# Reading a nanobody interface, mutation by mutation

The target is a DUF2690 domain-containing protein from Micromonospora, possibly just one domain of it: MAAQQGCQTGAYVVVGFTLKDQNVTKQTHGDLWYSPACRAMWGDFNVPELMYPITGQLWTQPEYGGVNRLAASTTLVDTGNWTTPMVDWQQSVKFCGSHKGGIDPDMDLPSQGYNACTAWR

The starting binder is a nanobody: QVQLQESGGGLVQAGGSLRLSCAASERLSDDYAMGWFRQAPGREREFLAQIRLRRGKTYYAESVKDRTTISRDNAKNTVYLEMNNLNADDTGIYFCAAGRGPQVLEEGTIDYWGQGTQVTVSS

Co-folded model of the target and the binder:
């Protein structure tokens, strides 16, 4: 896994979500990124204002049966931008934000809410 | 150069069903989605449905999802669109489309368009 250099070239946001918190005026936004160069995806949080820790999770779903896998999890305790590790896009990928320390990736969570996810991509 | 060929258009009675096929002239890589758009007279072309070739995952426009099914036959490089309970607002040109990447198909990301097939819904 040493050859992830150049993955930023041509990368773009596929889809995002807004993690709502009534205790702040600027909401956290999560984006699911794709690199054509690396055929890889990752999650990115933009956290302009934060009152309590939030959890970011990147999930993968196998093409042919099997269980969903938690590919990356981060606890965010400060403002800023946060990026998960990359995963290969040979599987479906979902990026989620949660105030509860995690989510069930099989839940159909909305793209805006107290807990929120992208759709599987 | 991949060619997409629609078939199955024509005249359909209101309340009836639409059944379209789109054959690709060669196998597209698993990075593609194939899908359908339509253009009613005087309106912009609108997304209806797509299917991801790798996993068969489907996405539908909210306005038609309750009466629409997209499916595929991998052996034939063909995708199918079924739509039930047709009405006059469903009249238009139906286009097959294919595009690479994980995004839902949209005009700016389509690599291949079919020529379109006319569907006319009569009372």
């Amino acid at each position: 896994m040493a050859a992830q250099q150049g993955c930023q070239t041509g990368a773009y946001v596929v889809v995002g979500f807004t993690l709502k918190d009534q205790n702040v005026t600027k909401q956290t936004h999560g984006d699911l990124w794709y690199s054509p160069a690396c055929r890889a995806m990752w999650g990115d949080f933009n956290v302009p204002e934060l009152m309590y820790p939030i959890t970011g999770q990147l999930w993968t779903q196998p093409e042919y049966g099997g269980v969903n896998r938690l590919a990356a999890s981060t606890t965010l305790v400060d403002t800023g931008n946060w990026t998960t590790p990359m995963v290969d896009w040979q599987q479906s990928v979902k990026f989620c934000g949660s105030h509860k320390g995690g989510i069930d990736p099989d839940m159909d969570l909305p793209s805006q809410g107290y807990n929120a996810c992208t759709a599987w991509r | 150069q991949v060619q997409l060929q629609e078939s199955g258009g024509g005249l359909v009675q209101a309340g009836g069903s639409l059944r379209l096929s789109c054959a690709a002239s060669e196998r597209l890589s698993d990075d593609y989605a194939m899908g359908w758009f339509r253009q009613a007279p005087g309106r912009e072309r609108e997304f209806l449905a797509q299917i991801r070739l790798r996993r068969g995952k489907t996405y539908y426009a909210e306005s038609v999802k309750d009466r629409t099914t997209i499916s595929r036959d991998n052996a034939k490089n063909t995708v199918y669109l079924e739509m039930n309970n047709l009405n006059a607002d469903d009249t238009g040109i139906y286009f097959c489309a294919a595009g690479r990447g994980p995004q839902v198909l949209e005009e700016g990301t389509i690599d291949y368009w079919g020529q379109g097939t006319q569907v006319t819904v009569s009372s």

The target's site combines strand residues Tyr12, Val14, Tyr34, Arg39, Met41 and Ser92 with loop residues Tyr64, Trp89, Gln90, Gln91, Trp120 and Arg121. Numbering is sequential along each chain. Mutated residues belong to the binder, and their contact partners to the target.

Every structure and binding outcome here is a prediction, with no experiment behind it. Each variant is made from, and compared with, the incumbent, the best design so far.

## 1. Positions 55 and 103

Problem: What follows from changing arginine 55 to methionine and glutamine 103 to tryptophan? Arg55, in CDR2, lies against Glu63, Gln91 and Ser92 and hydrogen-bonds to Ser92 and the Gln90 backbone. Gln103, in CDR3, hydrogen-bonds to Tyr12.

Solution: Predicted binding is sharply reduced, and no reliable pose emerges. Lost hydrogen bonds at either position may contribute.

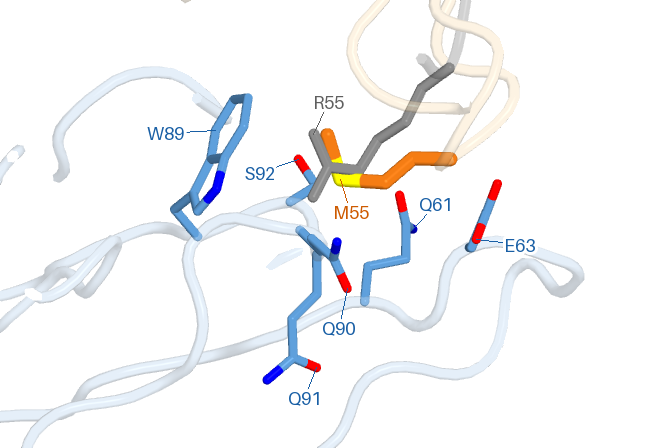
Arginine 55 to methionine near Glu63 and Gln91, with the old side chain gray, the new orange and target residues blue. Dashes in these pictures mark polar contacts in a single prediction; the discussion ignores those that don't recur across predictions.

## 2. Positions 99 and 110

Problem: Neither CDR3 residue touches the target consistently, so do glycine 99 to leucine and isoleucine 110 to alanine matter?

Solution: The pair is predicted to diminish binding, leaving the docking uncertain. Contacts do not explain this; the loop's shape may suffer.

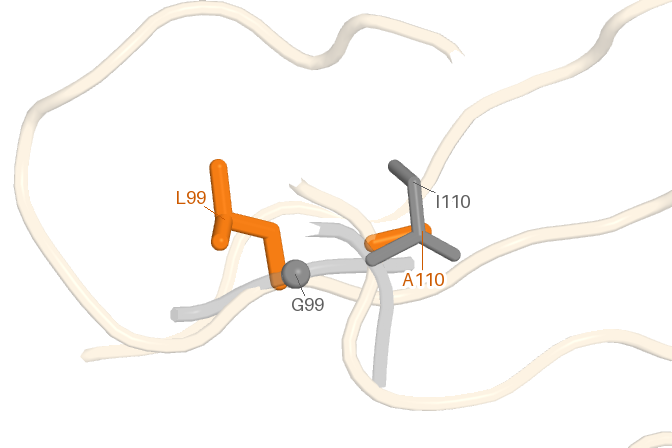
Glycine 99 to leucine and isoleucine 110 to alanine, with no target residue nearby.

## 3. Positions 31 and 57

Problem: Asp31, in CDR1, forms a salt bridge with Arg39 and rests on Trp89, while Lys57, in CDR2, grazes Gln61 and Trp120. What about aspartate 31 to glutamine with lysine 57 to methionine?

Solution: Predicted binding is reduced, with no dependable pose. Neutral glutamine cannot keep the salt bridge, a plausible cause.

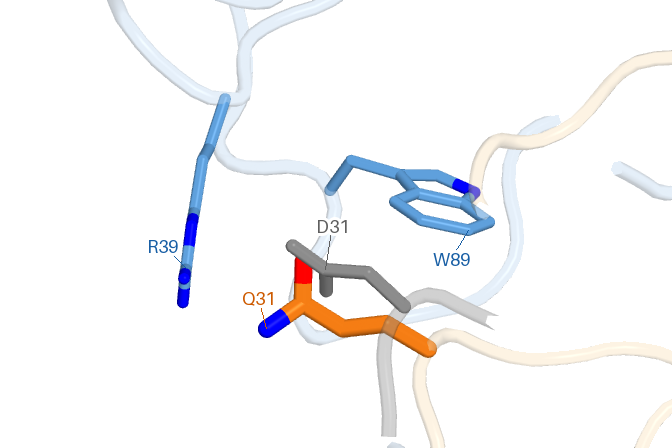
Aspartate 31 to glutamine beside Arg39 and Trp89.

## 4. Positions 55 and 106

Problem: How do arginine 55 to tyrosine and glutamate 106 to proline fare? Arg55 bonds to Gln90 and Ser92; Glu106 has no stable partner.

Solution: Predicted binding is essentially unchanged, so the incumbent stays. Tyr55 leans on Glu63 and Tyr64, and Pro106 stays uninvolved. New binder-to-target links may offset the lost bonds: Asp30 to Arg39, Lys57 to Gln61 and Glu107 to Arg121.

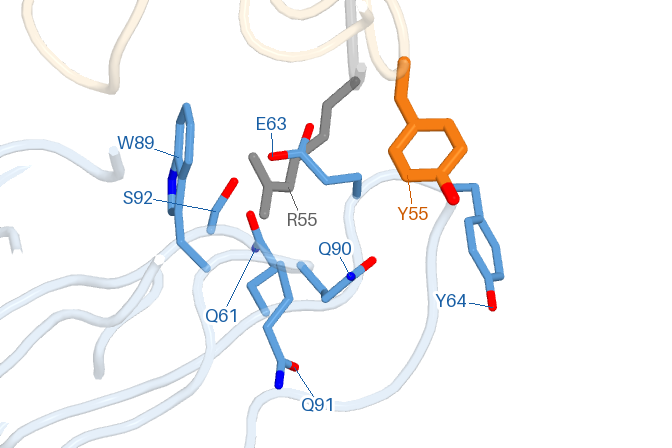
Arginine 55 to tyrosine near Glu63, Tyr64 and Ser92.

## 5. Positions 54 and 102

Problem: Arg54 touches Glu63 and Trp89, bonds to the latter's backbone and sits near like-charged Arg39. Pro102 nestles against Val14, Tyr34, Met41 and Trp89. What do arginine 54 to methionine and proline 102 to glutamine do?

Solution: They are predicted to diminish binding greatly, and the pose is uncertain. Flexible, polar glutamine probably suits this hydrophobic patch poorly.

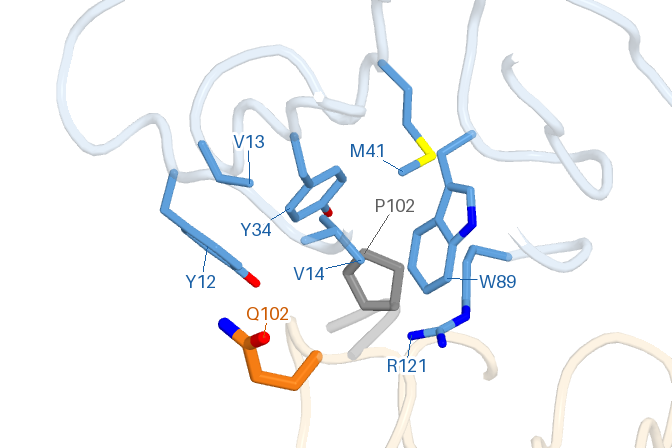
Proline 102 to glutamine, overlaid on the incumbent's pose near Tyr34, Met41 and Trp89.

## 6. Positions 52 and 102

Problem: What if proline 102 to glutamine, at that same patch, accompanies arginine 52 to methionine? Arg52 rests on Trp89.

Solution: Again predicted binding falls steeply, without a trustworthy pose. The shared Gln102 is suspect, though never tested alone.

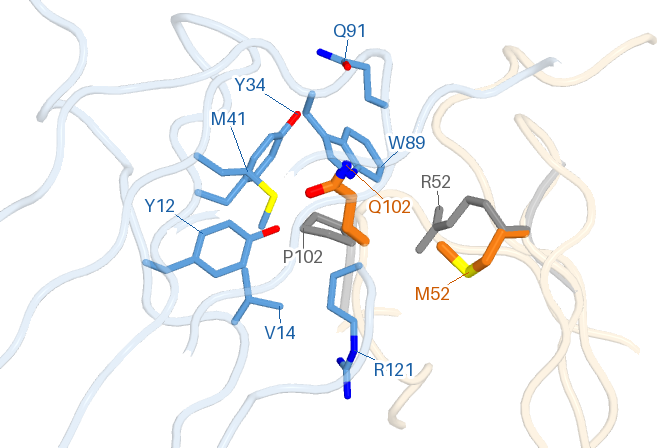
Proline 102 to glutamine and arginine 52 to methionine, overlaid on the incumbent's pose around Trp89.

## 7. Positions 55 and 102

Problem: How does arginine 55 to phenylalanine, beside Gln91 and Ser92, combine with proline 102 to alanine, at the hydrophobic patch?

Solution: Predicted binding is much reduced, and docking is unresolved. An aromatic at 55 was tolerated in variant 4, suggesting that alanine lacks the rigidity or surface needed at 102.

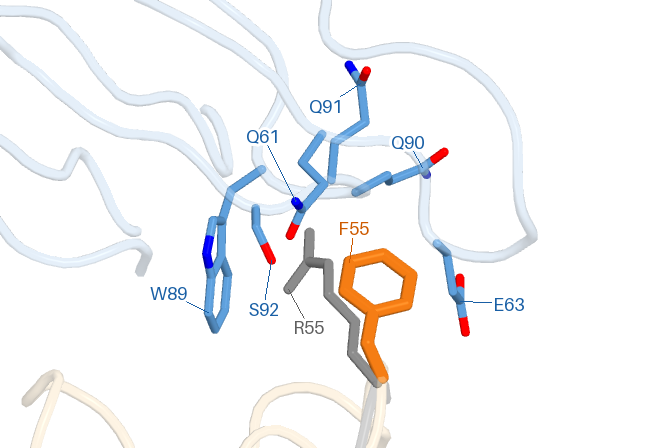
Arginine 55 to phenylalanine, overlaid on the incumbent's pose near Glu63 and Gln91.

## 8. Positions 31 and 55

Problem: Asp31 pairs with Arg39, and Arg55 bonds to Gln90 and Ser92. What comes of aspartate 31 to glutamate and arginine 55 to isoleucine?

Solution: The pair is predicted to boost binding greatly, and this variant becomes the incumbent. Glu31 keeps the salt bridge and Trp89 contact, while Ile55 sits on Gln90 and Gln91.

Elsewhere, the binder's Arg54 leaves Trp89, Arg52 bonds to that residue's backbone, Asp30 gains a backbone hydrogen bond with Gln90, and Lys57 meets Tyr64. A longer acid and a compact hydrophobe may let the loops settle better.

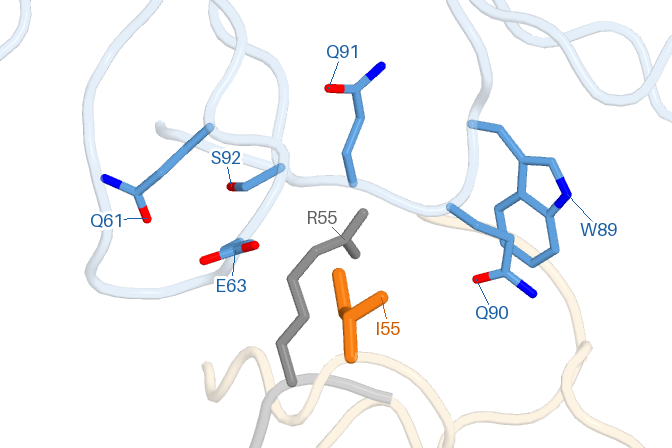
Arginine 55 to isoleucine beside Gln90 and Gln91.

## 9. Positions 57 and 59

Problem: Lys57 now lies on Tyr64 and Trp120, and Tyr59 brushes Arg121. What happens with lysine 57 to leucine and tyrosine 59 to aspartate?

Solution: Predicted binding is improved, and both mutations carry forward. Leu57 contacts Tyr64, Trp120 and Arg121, while Asp59 forms a salt bridge with Arg121. That charge pairing is a likely contributor.

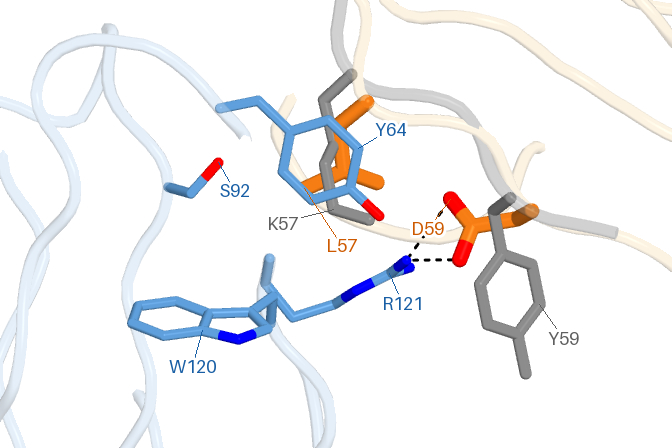
Lysine 57 to leucine and tyrosine 59 to aspartate near Tyr64, Trp120 and Arg121.

## 10. Positions 30 and 52

Problem: What is the effect of aspartate 30 to phenylalanine and arginine 52 to lysine? Asp30 has its backbone bond with Gln90; Arg52 rests on Trp89 and bonds to the Trp89 and Arg121 backbones.

Solution: A large loss of binding is predicted. Phe30 only skims Gln90, and Lys52 only skims Arg121. Charge alone seems insufficient at 52, where arginine's flat tip offers several hydrogen-bond donors.

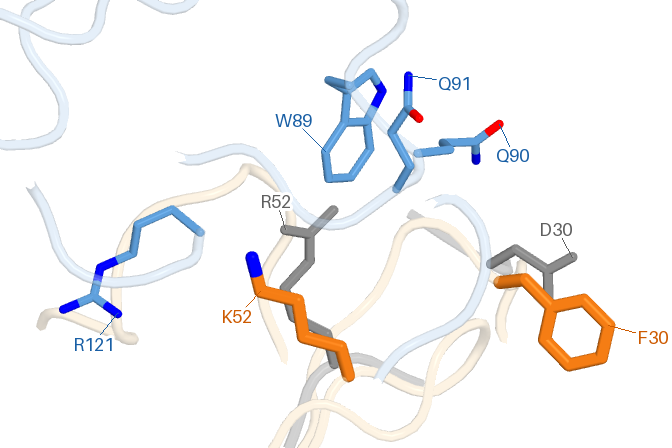
Arginine 52 to lysine and aspartate 30 to phenylalanine near Trp89, Gln90 and Arg121.

## 11. Positions 55 and 104

Problem: Ile55 touches Gln91, and Val104 grazes Arg121. How do isoleucine 55 to methionine and valine 104 to leucine compare?

Solution: Predicted binding drops sharply, with no settled pose. The contacts offer little explanation, though Met55 also features in variant 1.

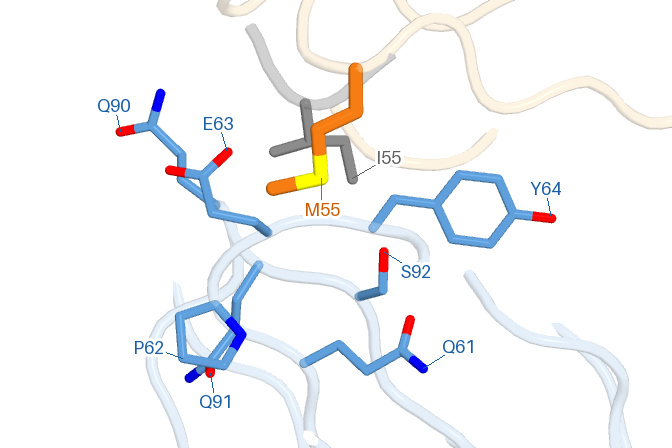
Isoleucine 55 to methionine near Gln90, Gln91 and Ser92.

## 12. Positions 52 and 102

Problem: With Arg52 on Trp89 and Pro102 in the hydrophobic patch, what follows from arginine 52 to aspartate and proline 102 to histidine?

Solution: Predicted binding is far weaker, and the placement is unreliable. Aspartate cannot donate arginine's hydrogen bonds, and histidine may crowd the patch.

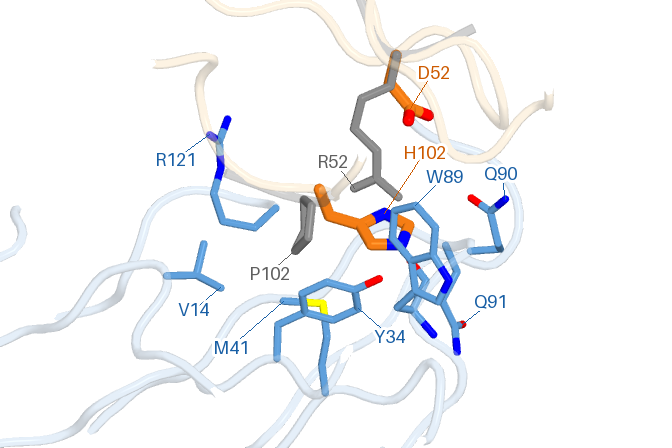
Proline 102 to histidine and arginine 52 to aspartate, overlaid on the incumbent's pose near Met41 and Trp89.

## 13. Positions 52 and 103

Problem: Arg52 bonds to the target's backbone and Gln103 to Tyr12. What about arginine 52 to phenylalanine with glutamine 103 to phenylalanine?

Solution: These are predicted to diminish binding severely, leaving no clear pose. Neither ring can replace those hydrogen bonds, which may explain it.

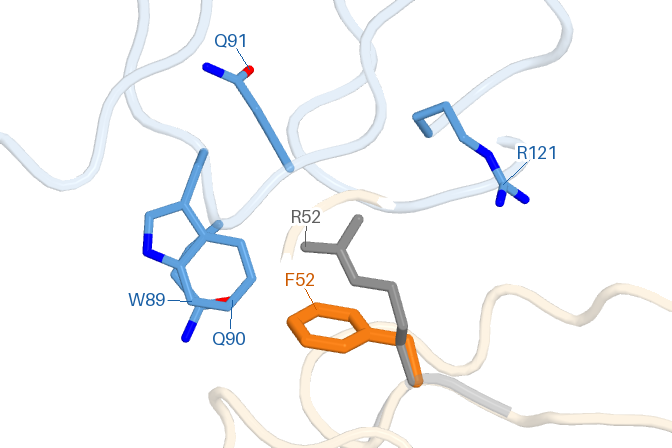
Arginine 52 to phenylalanine, overlaid on the incumbent's pose near Trp89 and Arg121.

## 14. Positions 57 and 104

Problem: Leu57 lies against Tyr64, Trp120 and Arg121, and Val104 brushes Arg121. What do leucine 57 to lysine and valine 104 to glutamate bring?

Solution: They are predicted to boost binding, giving a new incumbent. The restored Lys57 keeps leucine's contacts, adds Ser92 and bonds to the Trp120 backbone, despite Arg121's nearby positive charge. The binder's Thr58 gains a hydrogen bond to Tyr64. Glu104 hardly touches Arg121, though it may help balance the local charge.

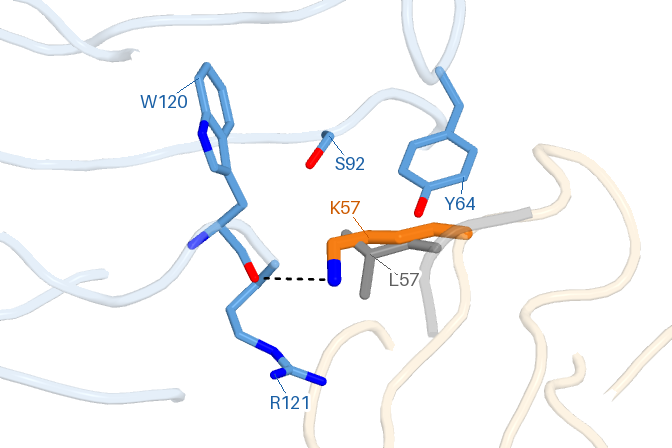
Leucine 57 to lysine among Tyr64, Ser92, Trp120 and Arg121.

## 15. Positions 54 and 101

Problem: Arg54 now rests on Gln90, while Gly101 skirts Tyr12, Tyr34 and Trp89. How do arginine 54 to aspartate and glycine 101 to aspartate fare?

Solution: Predicted binding is heavily reduced, with docking in doubt. An acid beside those aromatic rings may be costly.

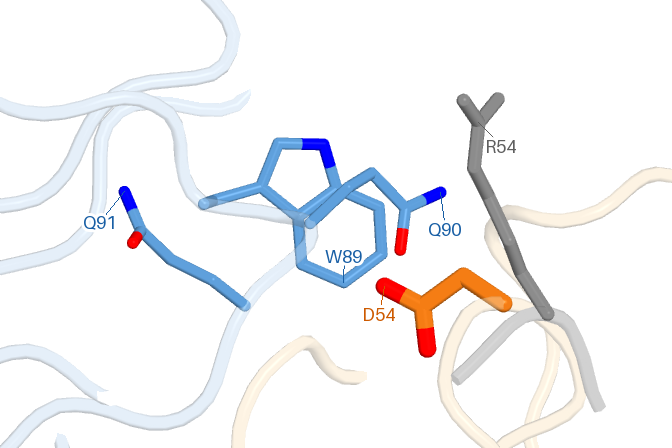
Arginine 54 to aspartate, overlaid on the incumbent's pose near Trp89 and Gln90.

## 16. Positions 100 and 101

Problem: What results from arginine 100 to leucine and glycine 101 to tryptophan? Both original residues lightly touch Tyr12, and Gly101 also skirts Tyr34 and Trp89.

Solution: Predicted binding falls a long way, and no firm pose appears. Position 101 may need glycine's small size or backbone freedom.

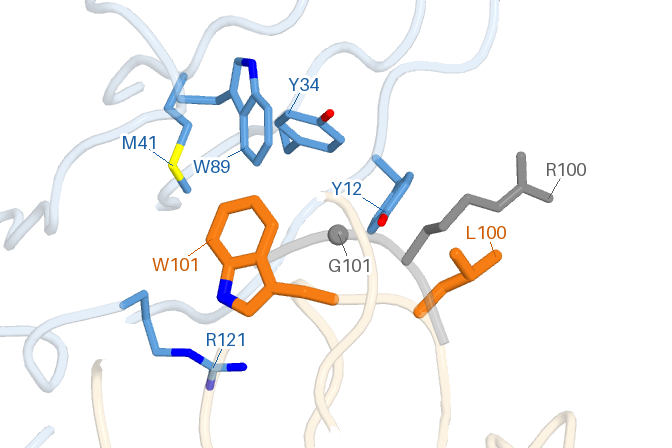
Glycine 101 to tryptophan and arginine 100 to leucine near Tyr12, Tyr34 and Trp89.

## 17. Positions 103 and 104

Problem: Gln103 bonds to Tyr12, and Glu104 grazes Arg121. What about glutamine 103 to tyrosine and glutamate 104 to tyrosine?

Solution: The pair is predicted to diminish binding markedly, and the pose is unclear. As in variants 1 and 13, a ring at 103 may fit poorly against Tyr12.

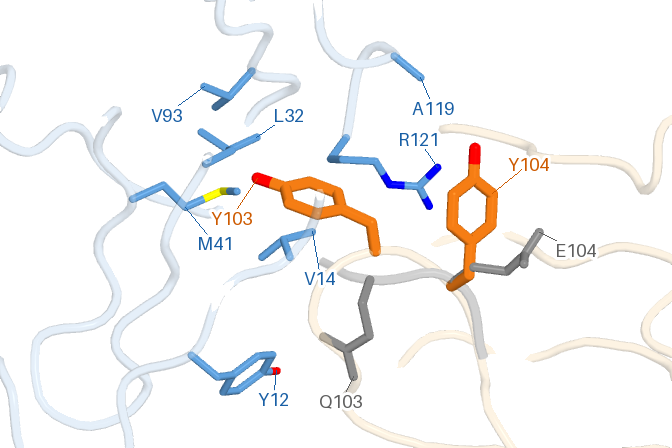
Glutamine 103 to tyrosine and glutamate 104 to tyrosine, overlaid on the incumbent's pose near Tyr12 and Arg121.

## 18. Positions 54 and 57

Problem: Arg54 touches Gln90, and Lys57 spans Tyr64, Ser92, Trp120 and Arg121. What follows from arginine 54 to leucine and lysine 57 to proline?

Solution: Predicted binding is greatly reduced. Leu54 keeps Gln90, but Pro57 retains only Tyr64 and Arg121. The binder's Asp30 and Thr58 lose their hydrogen bonds, and Ile55 trades Gln90 for Ser92. Proline probably reaches too little and distorts CDR2.

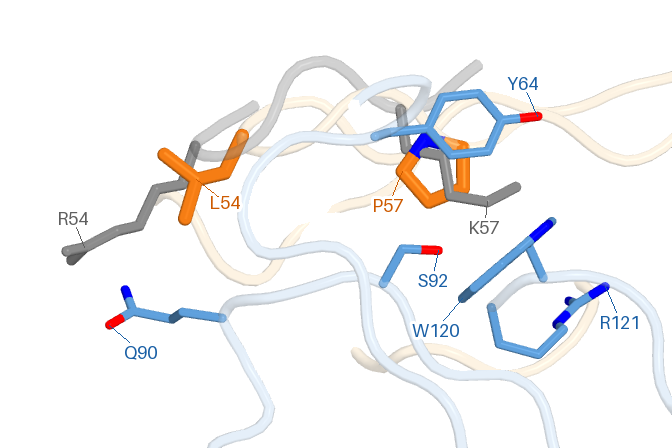
Lysine 57 to proline and arginine 54 to leucine near Tyr64, Gln90 and Trp120.

## What this target wants

The best design overall is variant 14: QVQLQESGGGLVQAGGSLRLSCAASERLSDEYAMGWFRQAPGREREFLAQIRLRIGKTDYAESVKDRTTISRDNAKNTVYLEMNNLNADDTGIYFCAAGRGPQELEEGTIDYWGQGTQVTVSS

It differs from the start by Glu31, Ile55, Asp59 and Glu104, and has far better predicted binding and a confidently modelled interface.

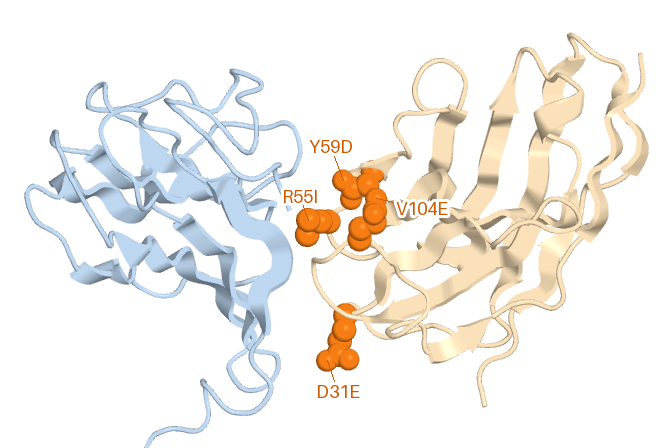
The final complex, target pale blue and binder pale orange, with side chains that differ from the start as orange spheres.

Because mutations come in pairs, individual preferences remain inferences. The predictions favor acids at binder positions 31 and 59, facing the target's Arg39 and Arg121. In CDR2 they favor arginine at 52 against Trp89, compact isoleucine at 55 against Gln90 and Gln91, and a long side chain at 57, preferably lysine, across Tyr64 and Trp120. In CDR3 they favor glycine at 101, proline at 102 in the hydrophobic patch, and glutamine at 103 bonding to Tyr12.

They disfavor neutralizing position 31, replacing Arg52, Gly101 or Pro102, and placing methionine at 55, proline at 57 or an aromatic ring at 103.